Substitutions in a minibinder against archaeal NusA

The target is the probable transcription termination protein NusA from an Altiarchaeales archaeon, possibly a single domain of it.

Target sequence: MSRIKISADDLQLIKLFEKTTGARVKDCVHGEGAIGFIVAEGDMGLAIGKNGSKIKKVKDAMKSNIIVVEYSDNESNFLKNIFHPVPVKKLDLTMQDGKKSAKIQVAKKDRGKAIGEGGVKIKMARIIAERHHNIAEIILQTV

Starting binder sequence: SDDVLAGFTEEERELFLNGPYQLLPTILSGDDDEETERKFREYSRIFDRYYDKYARNRREVAERRRR

All structures and outcomes described here come from model predictions, and none has been measured in an experiment.

The first trial changes arginine 49 to lysine in the binder's second helix, and predicted affinity rises sharply. Neither side chain keeps a steady contact with the target, so the effect is presumably indirect. Elsewhere, the binder's Gln22 now meets target Pro85, Phe47 reaches target Ile48, and Leu28 trades a backbone hydrogen bond to target Lys59 for packing against it. This variant becomes the parent sequence.

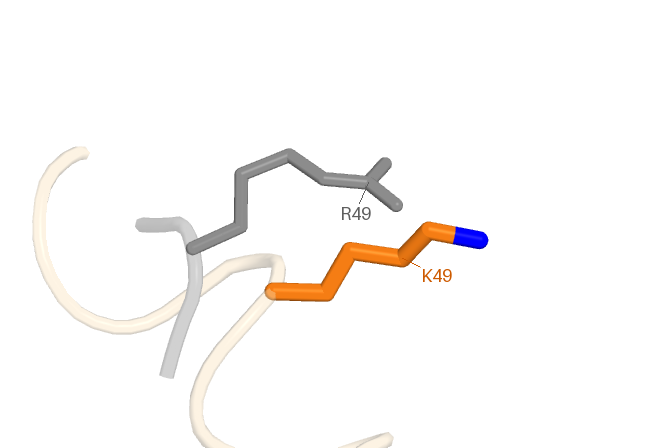
Arginine 49 to lysine, with the old side chain in gray and the new one in orange; target residues, blue in the close-ups, are too distant to appear here. These views use one predicted model apiece and draw its polar contacts as dashes; some don't hold up in repeat predictions, and the text doesn't count them.

Trial 2 combines valine 4 to asparagine, serine 44 to threonine and tyrosine 54 to threonine, for a large predicted loss. The model can no longer place the binder with confidence. In the parent, Val4 touches target Gly42, Ser44 grazes target Asn51 and Gly52, and Tyr54 hydrogen bonds to the target backbone at Gly42, Gly45 and Leu46. Threonine is probably too short to make those bonds, though the three effects cannot be separated.

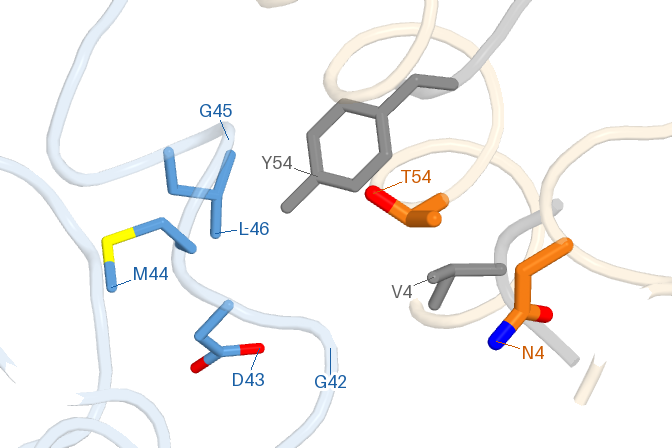
Tyrosine 54 to threonine and valine 4 to asparagine, laid onto the parent's pose beside target Gly42 through Leu46.

Changing tyrosine 51 to phenylalanine in trial 3 gives a much poorer predicted binder. The ring, in the second helix, still lies against target Gly49 and Lys50 and now also touches target Leu46. Farther away, Gln22 loses target Pro85, and the backbone hydrogen bond to target Lys59 passes from Ile27 to Leu28. The local contacts do not explain why removing the hydroxyl costs so much in this parent.

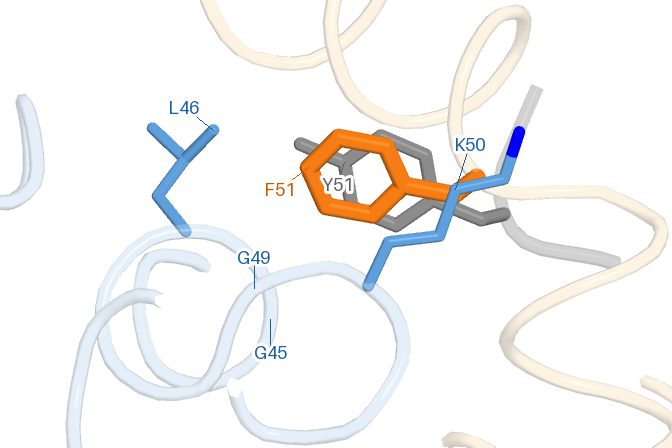
Tyrosine 51 to phenylalanine, with target Gly45, Leu46, Gly49 and Lys50.

In trial 4, leucine 24 to phenylalanine, serine 29 to alanine and phenylalanine 47 to methionine are together computed to be highly unfavorable. No reliable binding mode emerges. The parent's Leu24, in the first helix, nestles among target Met44, Ile48 and Ile55, while Phe47 covers target Gly45 and Ile48 from the second helix. Ser29 only brushes target Asn65. A bulkier ring at 24 and a flexible chain at 47 may both fit this hydrophobic patch poorly.

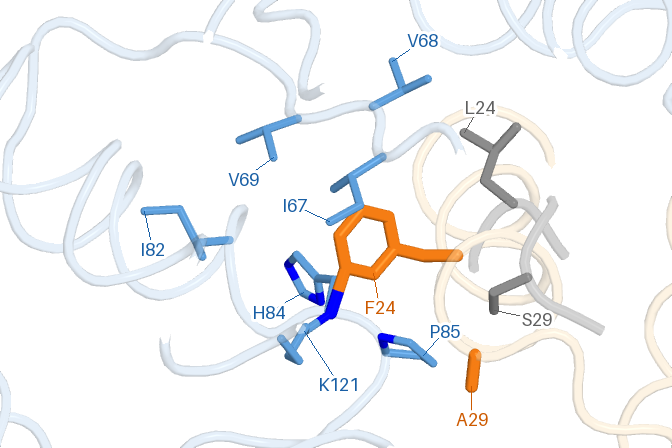
Leucine 24 to phenylalanine and serine 29 to alanine, with target residues including Val68, Ile82, His84 and Pro85.

Trial 5 pairs tyrosine 21 to glycine with tyrosine 54 to proline and is predicted to destabilize the complex severely. The binder's position becomes uncertain. Glycine removes a side chain that contacts target Met44 and His84 and hydrogen bonds to target Glu70, and proline cannot reproduce the bonds from Tyr54 to the target backbone. Both replacements also tend to disrupt helices, so the binder's fold may suffer too.

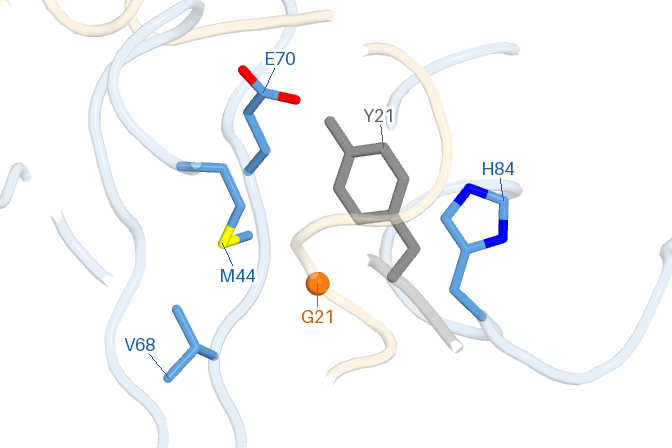
Tyrosine 21 to glycine, laid onto the parent's pose near target Met44, Val68, Glu70 and His84.

With proline 25 to serine, in trial 6, predicted affinity falls. Serine keeps the first helix's contact with target Pro85, but a small polar side chain is probably a weaker partner for that nonpolar ring. Although Leu23 picks up target Ile48, Gln22 loses target Pro85 and Phe40 loses target Lys56.

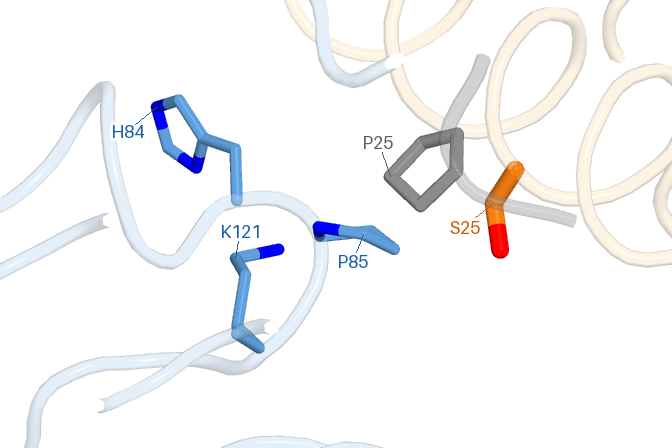
Proline 25 to serine, with target His84, Pro85 and Lys121.

Trial 7, tyrosine 54 to phenylalanine, brings a large predicted loss. Removing only the hydroxyl leaves the model unable to settle on a complex. Phenylalanine could still cover target Gly45 and Leu46, but it cannot hydrogen bond to the backbone there or at target Gly42. Glycines leave their backbone exposed, and the hydroxyl appears to anchor the binder to it. Its absence could also account for trials 2 and 5.

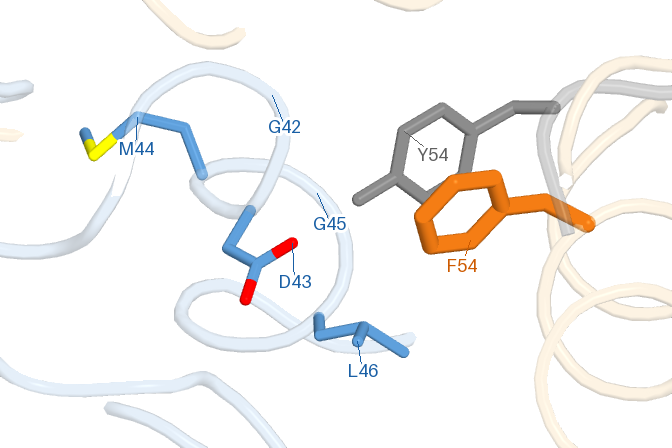
Tyrosine 54 to phenylalanine, beside target Gly42, Asp43, Met44, Gly45 and Leu46.

Phenylalanine 40 to tyrosine, phenylalanine 47 to glycine and tyrosine 51 to leucine make trial 8 a far poorer predicted binder. It has no dependable docked structure. In the parent these rings line the second helix, with Phe40 against target Gly52 and Lys56, Phe47 against target Gly45 and Ile48, and Tyr51 against target Gly49 and Lys50. Flat rings suit a glycine-rich surface, and losing two is a plausible cause, although no substitution is isolated.

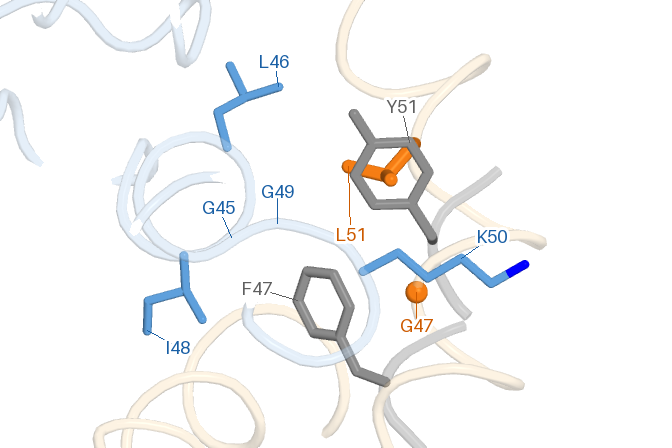
Tyrosine 51 to leucine and phenylalanine 47 to glycine, with target Gly45, Leu46, Ile48, Gly49 and Lys50.

Trial 9 introduces proline 20 to lysine and lysine 39 to arginine, and the pair is predicted to stabilize the complex strongly. Pro20 touches only target Ile48, whereas Lys20 lays its hydrocarbon stem along target Met44 and Ile48 and forms a salt bridge with target Glu70, which Tyr21 releases. Leu23 also gains target Ile48, Ile27 gains target Gly52, and Ser44 hydrogen bonds to target Asn51. Position 39 has no stable contact before or after, making Lys20 the likelier contributor, though it is not tested alone. Both substitutions enter the parent sequence.

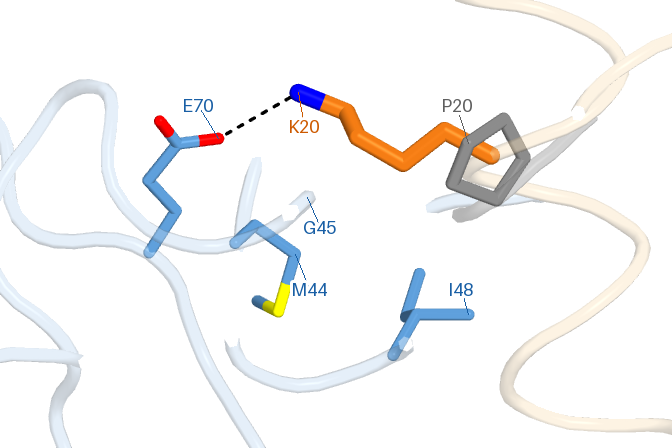
Proline 20 to lysine, with target Met44, Gly45, Ile48 and Glu70.

Alanine 62 to glutamate, in trial 10, is computed to be unfavorable. Ala62, late in the second helix, has no lasting target contact, and glutamate only skims target Arg24, forming no salt bridge despite the opposite charge. Ile27 meanwhile loses target Lys56. The new charge seems to earn little, but the reason for the loss is unclear.

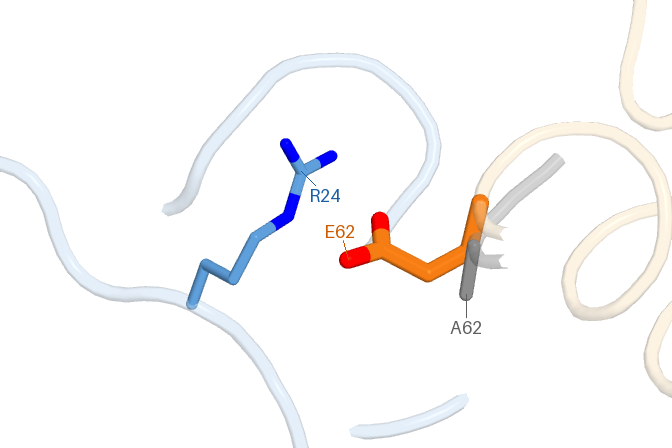
Alanine 62 to glutamate, near target Arg24.

Trial 11 makes three substitutions, leucine 24 to asparagine, proline 25 to isoleucine and serine 44 to leucine, and predicted affinity drops steeply. The binder shifts on the target. Asn24 keeps target Met44 and finds His84, but gives up target Ile48, Ile55 and Val68. Ile25 touches target His84 and Pro85, while Leu44 rests against target Asn51 and Gly52 without serine's hydrogen bond. A polar amide in the hydrophobic patch is a likely liability, though the other substitutions may contribute.

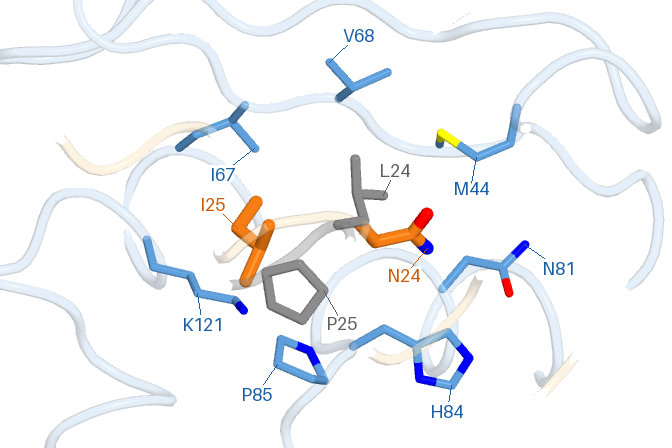
Leucine 24 to asparagine and proline 25 to isoleucine, with the old binder laid onto the new pose near target Met44, Val68, His84 and Pro85.

Shortening glutamine 22 to asparagine in trial 12 produces a large predicted loss. Gln22, in the first helix, leans on target Pro85, which asparagine, one methylene shorter, hardly reaches. The binder moves and Lys20 loses target Ile48, suggesting that the longer side chain helps hold this helix in place.

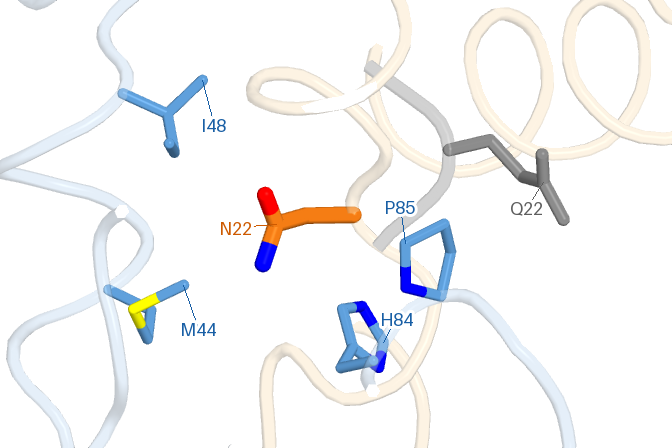
Glutamine 22 to asparagine, with target Met44, Ile48, His84 and Pro85.

Trial 13 changes phenylalanine 40 to histidine and is predicted to destabilize the complex greatly. The model finds no trustworthy placement for the binder. The parent's Phe40 lies against target Asn51 and Lys56, and a smaller, more polar ring probably covers this surface less well.

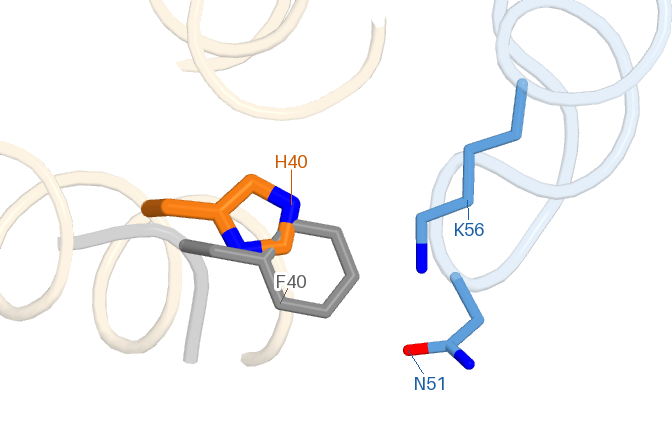
Phenylalanine 40 to histidine, laid onto the parent's pose beside target Asn51 and Lys56.

Trial 14 brings together glutamine 22 to asparagine, phenylalanine 40 to histidine and alanine 62 to glutamate, and the result is a much poorer predicted binder. The binder is displaced, and none of the three new residues holds a target contact. Leu23, Leu24 and Leu28 also lose target Ile48, Val68 and Ile55, respectively. Each substitution is a predicted loss alone, and combining them offers no rescue.

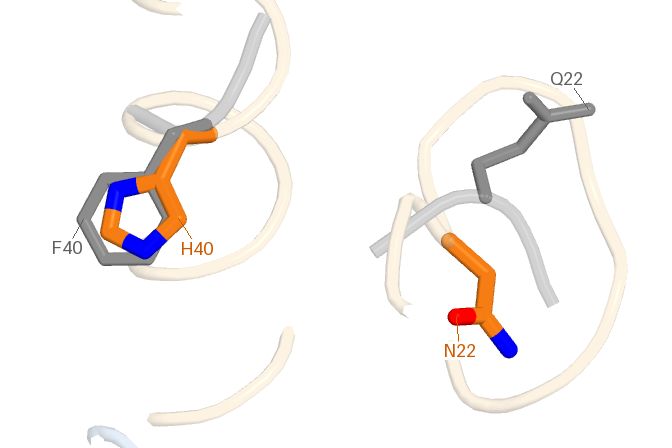
Phenylalanine 40 to histidine and glutamine 22 to asparagine, with the old binder laid onto the new pose and no target residue close enough to draw.

For valine 4 to leucine, in trial 15, predicted affinity falls a long way. Both side chains touch target Gly42 from the binder's N-terminal loop, and no other contact changes. The contacts leave this result unexplained.

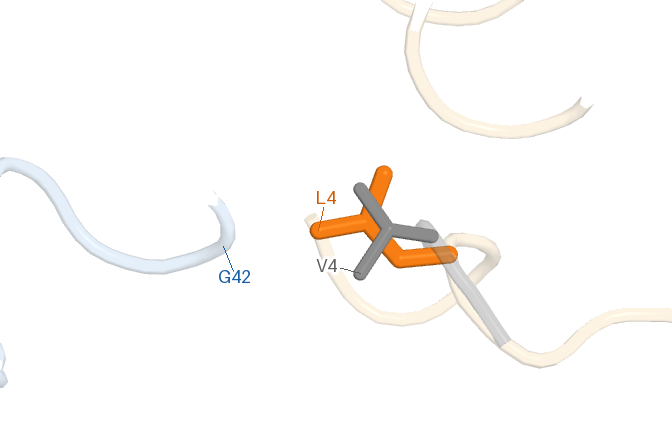
Valine 4 to leucine, next to target Gly42.

In trial 16, glutamate 37 to arginine, tyrosine 51 to phenylalanine and alanine 62 to glutamate are computed to be very unfavorable as a set. Positions 37 and 62 stay clear of the target, and Phe51 keeps tyrosine's contacts with target Gly49 and Lys50. The binder nevertheless shifts, and Ile27 loses target Lys56, as it does with Glu62 alone. The loss cannot be assigned to one substitution.

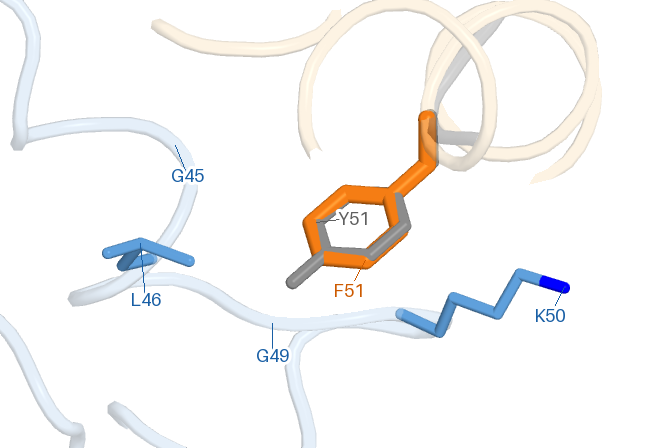
Tyrosine 51 to phenylalanine, shown with target Gly45, Leu46, Gly49 and Lys50.

Trial 17 couples glutamate 37 to arginine with serine 44 to alanine, giving a large predicted loss. No convincing complex is modelled. Alanine cannot make the hydrogen bond from Ser44 to target Asn51. Glu37 has no regular target partner, but reversing its charge could disturb the binder itself, so either substitution may be responsible.

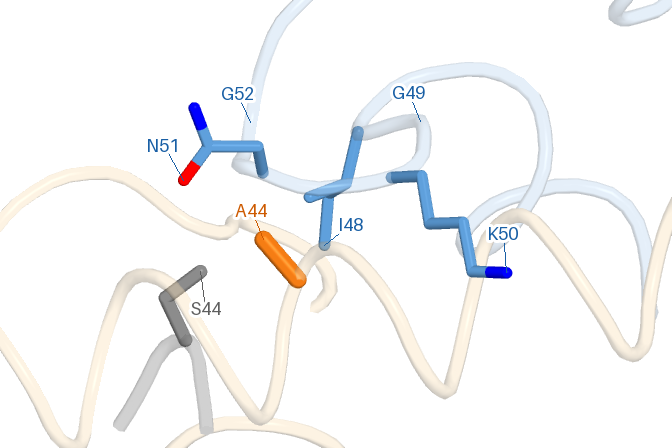
Serine 44 to alanine, laid onto the parent's pose beside target Ile48 through Gly52.

Phenylalanine 40 to arginine, in trial 18, makes a far poorer predicted binder. Its placement on the target is unresolved. Arginine removes the ring that covers target Asn51 and Lys56 and would bring a positive charge near that lysine. Together with the histidine result, this suggests that the site prefers a nonpolar ring.

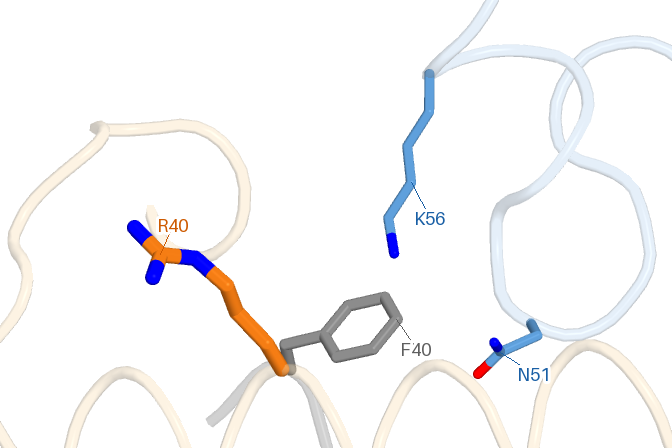
Phenylalanine 40 to arginine, laid onto the parent's pose beside target Asn51 and Lys56.

Trial 19 combines leucine 17 to glutamine, proline 25 to leucine and tyrosine 51 to phenylalanine, for a predicted gain. Position 17 stays off the target, Leu25 keeps the contact with target Pro85, and Phe51 remains against target Gly49 and Lys50. Tyr21 regains its hydrogen bond to target Glu70. Leucine may offer Pro85 a good nonpolar partner while suiting the helix, but no substitution can take sole credit. Phe51 also appears in two predicted losses, so it may depend on its context or be outweighed here by the other changes. All three are carried forward.

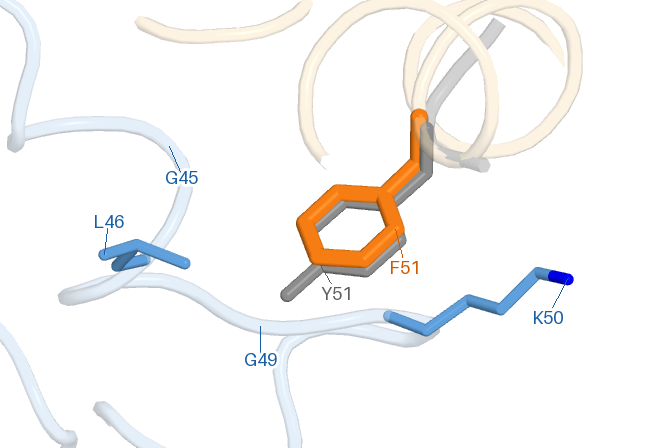
Tyrosine 51 to phenylalanine, against target Gly45, Leu46, Gly49 and Lys50.

The trial 19 variant is the best design overall, a much better predicted binder than the start, with a confidently modelled interface. It carries Gln17, Lys20, Leu25, Arg39, Lys49 and Phe51.

Final binder sequence: SDDVLAGFTEEERELFQNGKYQLLLTILSGDDDEETERRFREYSRIFDKYFDKYARNRREVAERRRR

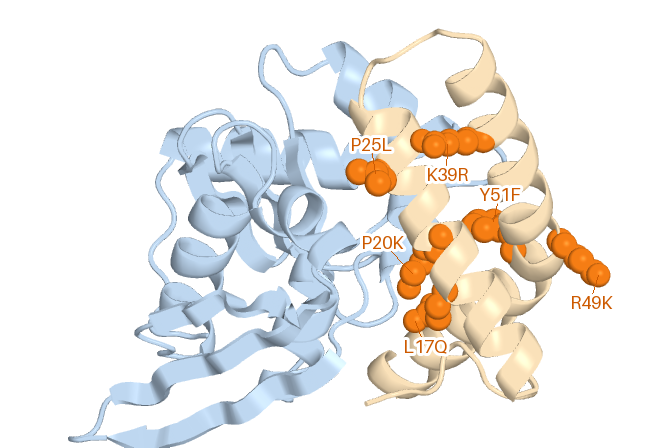
The final complex, with the target in pale blue, the binder in pale orange and the side chains that differ from the start as orange spheres.

Against this target, the predictions favor a first helix that covers the hydrophobic patch at target Met44, Ile48, Ile55 and Val68 with aliphatic side chains, namely Leu23, Leu24 and Ile27. At the edge of the patch they favor Lys20 and Tyr21 as partners for target Glu70, and the reach of Gln22 and a nonpolar residue at 25 against target Pro85.

On the second helix, they favor aromatic rings along the target's glycine-rich stretch: phenylalanine at 40 and 47, an aromatic residue at 51, and especially tyrosine at 54, with its hydroxyl bonded to the target backbone. Ser44 hydrogen bonds to target Asn51. Asp48, Asp52 and Arg58 are never varied, but supply modelled bonds to the backbone of target Asn51, to target Lys50 and to target Asp43, respectively.

The predictions disfavor removing the Tyr54 hydroxyl, placing histidine or arginine at 40, shortening Gln22, and introducing serine at 25, glutamate at 62 or leucine at 4. Replacing Leu24, Ser44 or Phe47 also looks risky, though that evidence comes only from combined substitutions. Lysine is favored over arginine at 49, so even a position away from the interface can matter to predicted affinity.